# Tuning an antibody against a Brucella pterin dehydratase

The target is the putative pterin-4-alpha-carbinolamine dehydratase of Brucella melitensis biotype 2: MARNRLTESEMNEALRALDGWQKVDGREAITRSFKFKDFSTAFGFMAQAALYAEKLDHHPEWFNAYNRVDVTLATHSENGVTELDIKMARKMNAIAG

The starting binder is an antibody Fv: VH: QVQLVQSGAEVKKPGSSVKVSCKASGGTFSDYLIHWVRQAPGQGLEWMGIISVKYNFAYYNQRFKGRVTITADESTSTAYMELSSLRSEDTAVYYCARGEVDDDLALIVDVWGQGTLVTVSS VL: DIVMTQTPLSLSVTPGQPASISCRSSQSLQNSEAWLLYHWYLQKPGQSPQLLIYEVSNRFSGVPDRFSGSGSGTDFTLKISRVEAEDVGVYYCMQLPQAQLTFGQGTKLEIK

Folding the sequences together gives this model.
């Protein structure tokens, strides 16, 4: 797994392939808000994503209100975004459907 | 090696309930997602719902309109599916299946129980 | 809701000949990555379903290399390069977004 902080160019390239993810204003992180039909679907998404996050040993910062899940990804030890964040974002997009 | 072993066949009357068990051996049961899928005679596979054992959270296909309840007991490594208000069209083989993230970080549903025939007849 | 449409629904193949099964998802995907959760299963007569291909094109452990999968977006294909007698059964495509399993109707493969 790449653990080095992505350069600005590398992050921009990675984000072009990630639907709905964007840089966080004022922070070295990426974020996306997911919306589902109801709470059960939103929590089902979180449960699957959590299993993947545990296996990857890389966990999101996230918030859930009813059918919405707001996700922020960063690699705290690198004080920035790494390929682990990109990998997690891609899997979360796949799970969300 | 992970195995899922289901309870035996049942014959039920309309209006009653059935509870099918699915006992896991091998692996770490708390890490599993357990899906329930049924198959009416001569028909395809129909997803009924899922439980995350770790989070004790179950989520259902709304087609069943609250008739299905899925639970898990970590102390016995066993998941359960209860279907209530049975109708003749609920006659089917009921399968449990394990969802997991494999060593290649793929999200798969790979291990299936042997199936439990539930026959609903008057 | 997602509908998975398989074609053909039935297939009769001479041993040694190829077979091809198509699967189409009805849903316009919000996320281009969602197609990665496409799997194929074989249910042999009297048995539980078994995983053949996961995430579009990866053969599951123990699956012969005559099985291959491909596709993207909403259109996916399973191919068997040389059908053998043990390949009889019903083939299902499956997608699992949002922790749900959605199956195609199945394609019954028989030997002639």
């Amino acid at each position: 797994m790449a653990r080095n902080r992505l350069t600005e160019s590398e992050m921009n390239e990675a984000l072009r392939a990630l639907d709905g993810w964007q840089k966080v204003d004022g922070r070295e992180a990426i974020t996306r808000s997911f919306k589902f039909k109801d709470f059960s679907t939103a929590f089902g998404f979180m449960a699957q994503a959590a299993l993947y996050a545990e296996k990857l040993d890389h966990h999101p910062e996230w918030f859930n209100a009813y059918n919405r899940v707001d996700v922020t990804l960063a690699t705290h030890s690198e004080n920035g975004v790494t390929e682990l964040d990109i990998k997690m974002a891609r899997k979360m997009n796949a799970i969300a459907g | 090696q992970v195995q899922l072993v289901q309870s035996g066949a049942e014959v039920k009357k309309p209006g009653s309930s059935v509870k099918v068990s699915c006992k896991a051996s091998g692996g770490t049961f708390s890490d599993y997602l357990i899906h329930w899928v049924r198959q009416a005679p001569g028909q395809g596979l129909e997803w009924m719902g899922i439980i995350s054992v770790k989070y004790n959270f179950a989520y259902y296909n709304q087609r069943f309109k609250g008739r299905v309840t899925i639970t898990a007991d970590e102390s016995t490594s066993t998941a359960y599916m209860e279907l209530s208000s049975l109708r003749s069209e609920d006659t089917a083989v009921y399968y449990c299946a394990r969802g997991e993230v494999d060593d290649d970080l793929a999200l798969i549903v790979d291990v299936w129980g042997q199936g439990t025939l539930v026959t609903v007849s008057s | 809701d997602i509908v998975m449409t398989q074609t053909p629904l039935s297939l009769s193949v001479t041993p040694g000949q190829p077979a091809s099964i198509s699967c189409r998802s009805s849903q316009s995907l919000q996320n281009s990555e969602a197609w990665l959760l496409y799997h194929w299963y074989l249910q042999k007569p009297g048995q539980s379903p078994q995983l053949l291909i996961y995430e579009v094109s990866n053969r599951f452990s123990g699956v012969p290399d005559r099985f291959s999968g491909s596709g993207s977006g909403t259109d996916f294909t399973l191919k068997i390069s040389r059908v053998e007698a043990e390949d009889v059964g019903v083939y299902y495509c499956m997608q699992l977004p949002q922790a749900q399993l959605t199956f195609g109707q199945g394609t019954k493969l028989e030997i002639k």

The site is mostly helical. One stretch presents Phe43, Gln48, Leu51, Tyr52 and Lys55, while another runs from Arg90 to Ala96, just before the terminal Gly97. The heavy chain (HC) lies mainly against the first and the light chain (LC) against the second.

Binder residues are marked HC or LC, and unmarked residues belong to the target. Numbering runs sequentially along each chain. All structures and binding outcomes here are computed predictions, not measurements. Each mutant is built on and compared with the baseline, the best design so far.

## 1. HC Phe57 and LC Ala99

This mutant changes HC phenylalanine 57 to methionine and LC alanine 99 to glycine. The phenylalanine rests on Ser40 and Phe43, while the alanine touches Gln48 and bonds to it through its backbone. Predicted affinity is lower, so the starting design remains the baseline. The mutant cannot be placed reliably on the target. Losing an aromatic partner for Phe43 may matter, but the swaps are not separated.

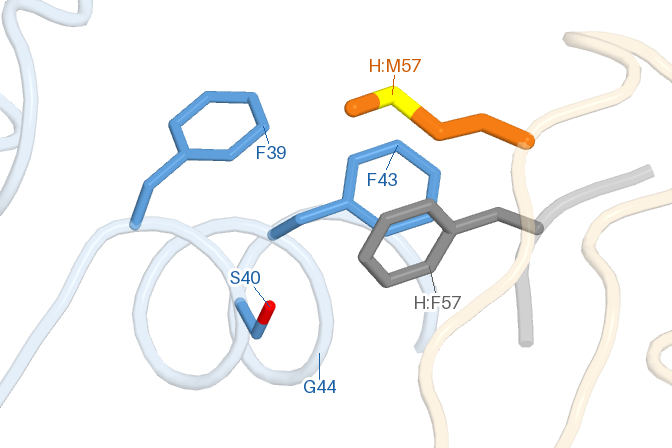
HC phenylalanine 57 to methionine, with the old side chain gray, the new one orange, and target Phe39, Ser40, Phe43 and Gly44 blue. Throughout, dashed lines are the polar contacts of just the one model drawn; the text goes by what most predictions agree on, which may be fewer bonds.

## 2. LC Leu36

The swap is LC leucine 36 to methionine, at a framework position with no consistent target contact. The mutant is a better predicted binder and becomes the baseline. Methionine makes no consistent contact either, although LC Asn31 trades a hydrogen bond to the Asn93 backbone for a backbone-to-backbone bond with Gly97. The benefit may be indirect, through the way the neighboring loop settles.

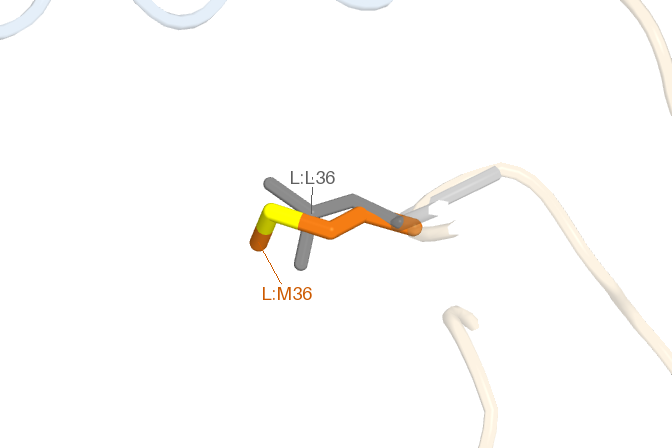
LC leucine 36 to methionine, with no target residue close enough to draw.

## 3. HC Ser52 and HC Phe57

Two CDR-H2 swaps take HC serine 52 to tryptophan and HC phenylalanine 57 to histidine. The serine grazes Ala47, and the phenylalanine lies against Phe39, Ser40 and Phe43. The calculation disfavors the pair, and the baseline stands. No dependable bound structure emerges. Tryptophan may crowd the helix, or the more polar histidine may suit the aromatic patch poorly.

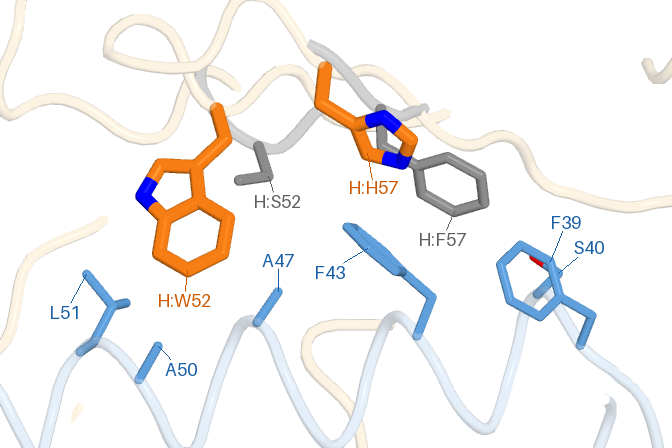
HC serine 52 to tryptophan and HC phenylalanine 57 to histidine, near target Phe39, Phe43, Ala47 and Leu51.

## 4. LC Gln98 and LC Ala99

In CDR-L3, the swaps are LC glutamine 98 to glycine and LC alanine 99 to glycine. The glutamine touches Phe36 and Thr41 and hydrogen-bonds to the backbones of Ile95 and Ala96, while the alanine engages Gln48. The mutant is expected to be a weaker binder and is set aside. Its placement is uncertain. Adjacent glycines could loosen the loop while removing a side chain that spans both parts of the site.

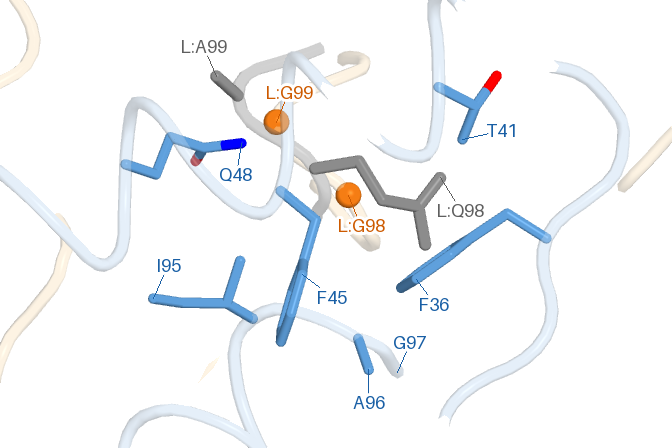
LC glutamine 98 and LC alanine 99, each to glycine, near target Phe36, Thr41, Gln48, Ile95 and Ala96.

## 5. HC Leu105 and LC Ala99

This mutant pairs HC leucine 105 to glycine with LC alanine 99 to glycine. The leucine, in CDR-H3, contacts Lys55, Leu56 and Lys87, and its backbone bonds to Lys91. The alanine sits against Gln48. Predicted affinity is about the same, and the baseline is retained.

HC Gly105 only brushes Tyr52 and Lys91, and LC Gly99 keeps the backbone bond to Gln48. The LC gains contacts near the target's C-terminus, while CDR-H2 loses those to Phe39 and Ser40, so the shifts may cancel.

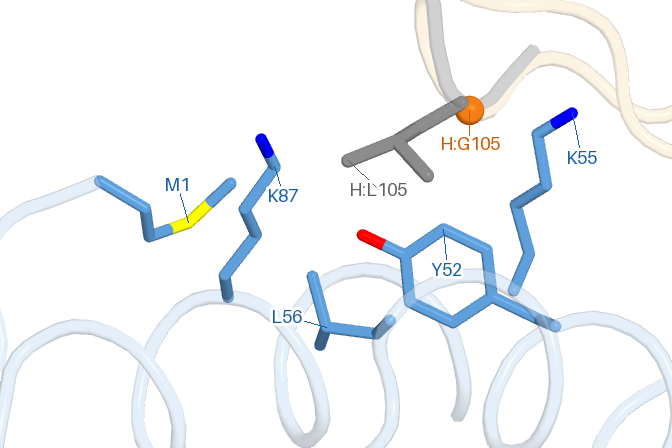
HC leucine 105 to glycine, near target Tyr52, Lys55, Leu56 and Lys87.

## 6. HC Tyr55 and LC Asn31

The swaps are HC tyrosine 55 to leucine and LC asparagine 31 to serine. The tyrosine, in CDR-H2, meets Phe43 and Ala50. The asparagine, in CDR-L1, touches Asn93 and hydrogen-bonds to Arg32 and Gly97. This is a poorer predicted binder, and neither swap is kept.

HC Leu55 touches Ala47 instead, while LC Ser31 bonds to Asn93 and Gly97 but not Arg32. Elsewhere, HC Phe57 leaves Phe39 and HC Leu107 leaves Gln48. Reduced packing along that helix may outweigh new LC contacts near the C-terminus, though either swap could be responsible.

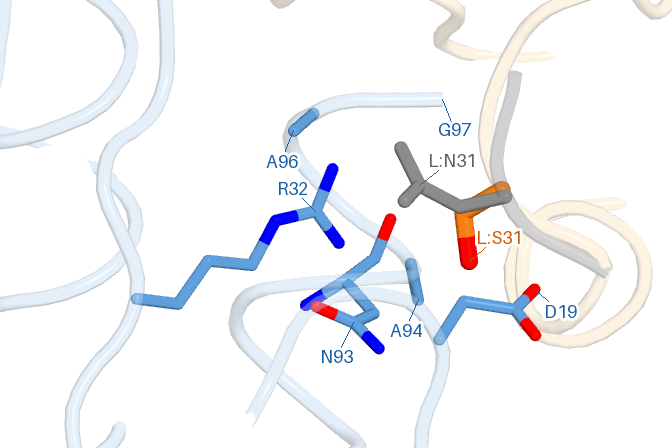
LC asparagine 31 to serine, near target Asp19, Arg32, Asn93 and Gly97.

## 7. LC Asn31

A single swap takes LC asparagine 31 to leucine, replacing the residue that meets Arg32, Asn93 and Gly97. Predicted affinity is far lower, and the baseline is unchanged. The modeled complex is too uncertain to assign contacts. Leucine is similar in size to asparagine but its side chain cannot hydrogen-bond, which suggests that this position prefers a polar group.

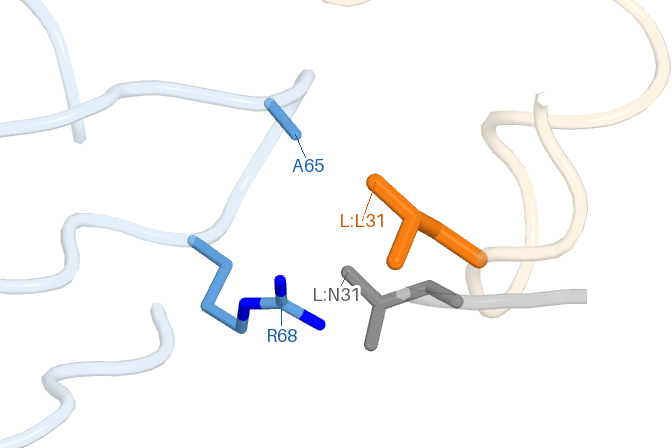
LC asparagine 31 to leucine, with the old binder laid onto the new pose and target Ala65 and Arg68 drawn.

## 8. LC Gln30 and LC Gln98

Here the swaps are LC glutamine 30 to leucine and LC glutamine 98 to glycine. The first glutamine skims Asp19 and Gly97, and the second engages Phe36, Thr41, Ile95 and Ala96. The mutant is strongly disfavored by the calculation and is dropped. No trustworthy binding geometry results. Both mutants lacking LC Gln98 fare poorly, which points to that residue without isolating it.

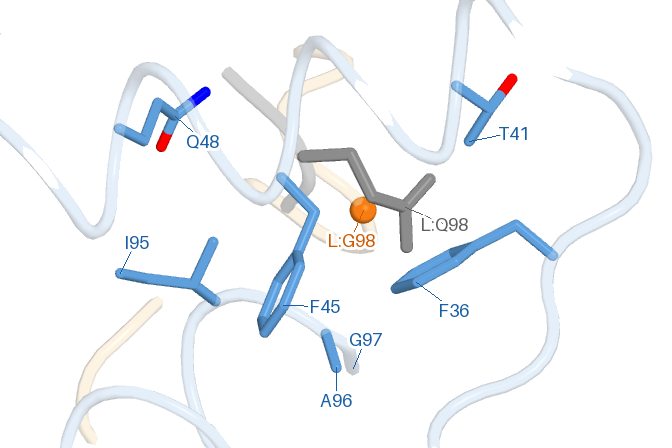
LC glutamine 98 to glycine, near target Phe36, Thr41, Ile95 and Ala96.

## 9. HC Gly99 and LC Ala99

This mutant changes HC glycine 99 to leucine and LC alanine 99 to glycine. The HC glycine, in CDR-H3, scarcely reaches Leu51, and the alanine contacts Gln48. Predicted affinity is higher, and both swaps enter the baseline.

HC Leu99 nestles against Gln48 and Leu51, and LC Gly99 preserves the backbone bond to Gln48. Filling space beside the helix is a plausible reason, though the leucine is not tested alone. LC Asn31 exchanges its bonds to Arg32 and Gly97 for one to Asn93, so those particular bonds appear dispensable.

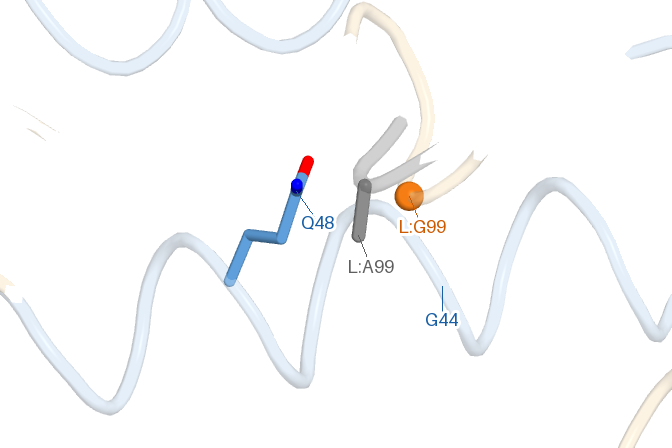
LC alanine 99 to glycine, near target Gly44 and Gln48.

## 10. LC Tyr38

The swap is LC tyrosine 38 to phenylalanine, at a framework position with no persistent target contact. The calculation slightly favors it, and it is carried forward. The new ring also stays off the target, while HC Leu107 gains contact with Lys91. The contacts offer no direct explanation for the effect of removing the hydroxyl.

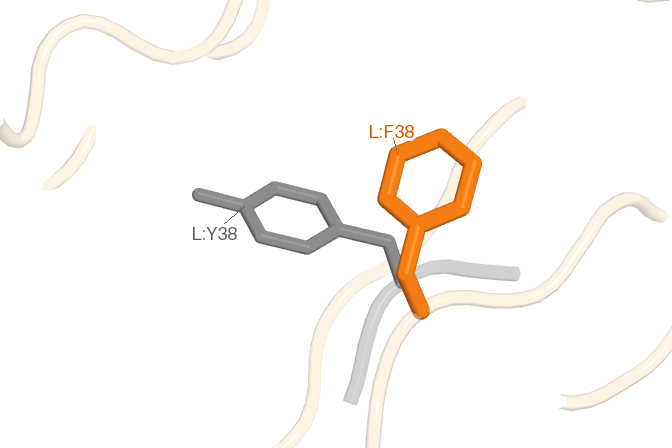
LC tyrosine 38 to phenylalanine, with no target residue near enough to show.

## 11. HC Tyr55 and HC Glu100

This mutant combines HC tyrosine 55 to arginine with HC glutamate 100 to glycine. The tyrosine rests on Phe43, and the glutamate lightly touches Leu51 and Lys55. The result is expected to be a stronger binder and becomes the baseline.

HC Arg55 keeps the Phe43 contact, HC Ser52 gains one, and HC Gly100 just brushes Leu51. Arginine, like tyrosine, offers a flat group that can lie against a ring, whereas the earlier leucine loses this contact. The gain could equally come from glycine letting CDR-H3 relax.

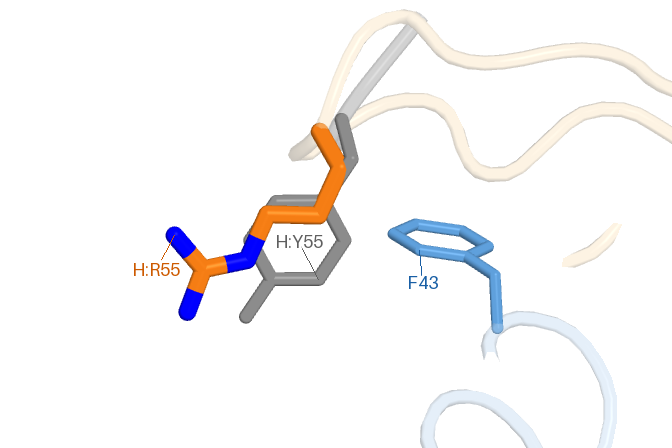
HC tyrosine 55 to arginine, beside target Phe43.

## 12. HC Asp102 and HC Leu105

The swaps are HC aspartate 102 to asparagine and HC leucine 105 to glycine. The aspartate grazes Lys55, while the leucine contacts Tyr52, Lys55 and Leu56 and bonds through its backbone to Lys91. Predicted affinity is slightly higher, and both swaps are kept. HC Asn102 still only grazes Lys55, and HC Gly105 retains the Lys91 bond. The backbone at HC 105 seems to matter more than side-chain packing.

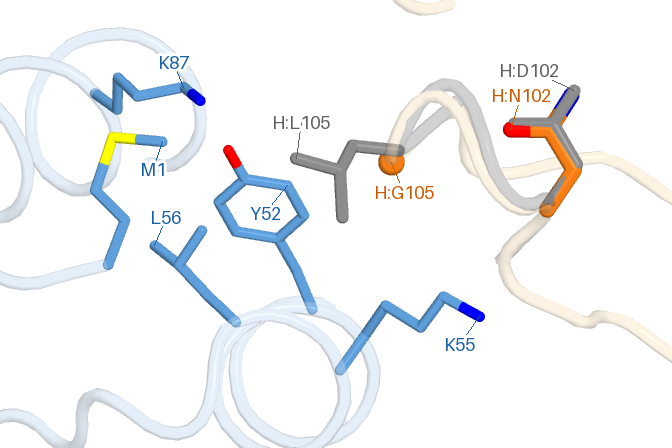
HC aspartate 102 to asparagine and HC leucine 105 to glycine, near target Tyr52, Lys55, Leu56 and Lys87.

## 13. HC Asp103

Changing HC aspartate 103 to glutamate lengthens a side chain that forms a salt bridge with Lys55. Predicted binding is essentially unchanged, so the baseline keeps aspartate. Glutamate makes the same bridge, suggesting that the flexible lysine accommodates either length.

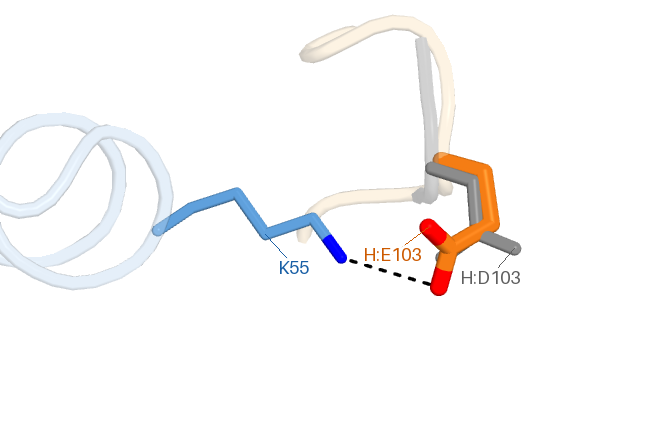
HC aspartate 103 to glutamate, beside target Lys55.

## 14. HC Gly105

The swap HC glycine 105 to leucine restores the original residue where the backbone bonds to Lys91. The mutant is a poorer predicted binder, and glycine stays.

Leucine keeps that bond and touches Lys55. Some contacts appear elsewhere, but HC Ser52 loses Phe43, HC Tyr59 loses Ser40 and HC Leu107 loses Leu51. This single swap isolates a preference for glycine in this background, perhaps because added bulk shifts how the HC sits.

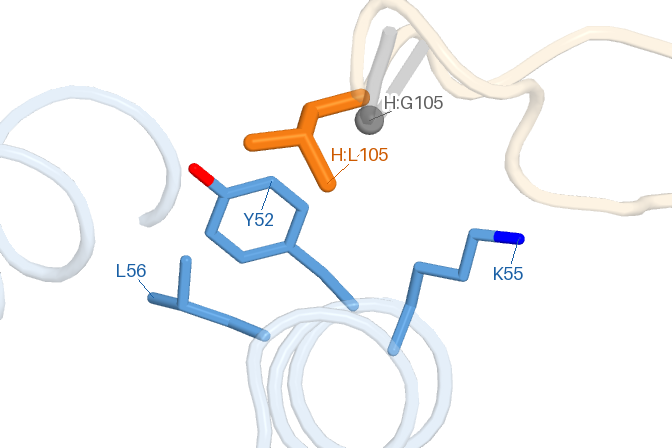
HC glycine 105 to leucine, near target Tyr52, Lys55 and Leu56.

## What the target wants from a binder

The best design is mutant 12, a far better predicted binder than the start, with a confidently modeled interface. It carries HC Arg55, HC Leu99, HC Gly100, HC Asn102, HC Gly105, LC Met36, LC Phe38 and LC Gly99.

Its sequence is: VH: QVQLVQSGAEVKKPGSSVKVSCKASGGTFSDYLIHWVRQAPGQGLEWMGIISVKRNFAYYNQRFKGRVTITADESTSTAYMELSSLRSEDTAVYYCARLGVNDDGALIVDVWGQGTLVTVSS VL: DIVMTQTPLSLSVTPGQPASISCRSSQSLQNSEAWMLFHWYLQKPGQSPQLLIYEVSNRFSGVPDRFSGSGSGTDFTLKISRVEAEDVGVYYCMQLPQGQLTFGQGTKLEIK

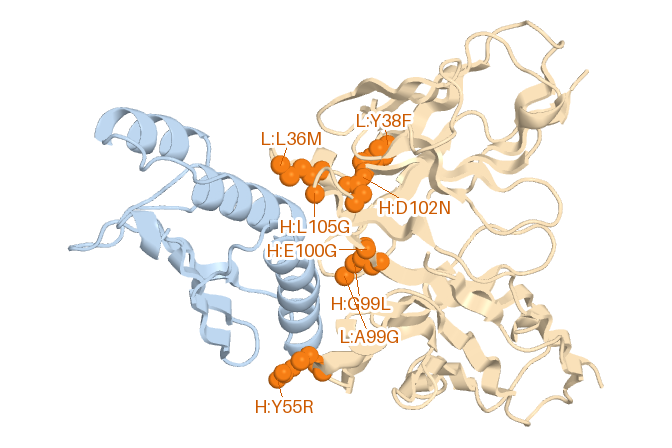
The whole final complex, with the target pale blue, the binder pale orange, and side chains that differ from the start as orange spheres.

The predictions favor a nonpolar center. HC Leu33, HC Leu99, HC Val101 and HC Leu107 surround Leu51, while HC Phe57 and HC Arg55 cover Phe43. LC Met36 and LC Leu37 lie along the C-terminal helix. Around this center, acidic side chains meet basic ones: HC Asp103 pairs with Lys55, LC Glu33 with Arg90, and LC Glu55 with Lys91. Only the first of these acids is varied, and glutamate serves equally well.

The calculation also favors keeping polar amides at LC 31 and LC 98, where they reach the target's terminal backbone. Glycine suffices at HC 105 and LC 99, whose backbones bond to Lys91 and Gln48. The clearest things to avoid are leucine at LC 31 and, in the final background, leucine at HC 105. Replacing HC Phe57 or LC Gln98 is also disfavored, though that evidence comes only from paired swaps.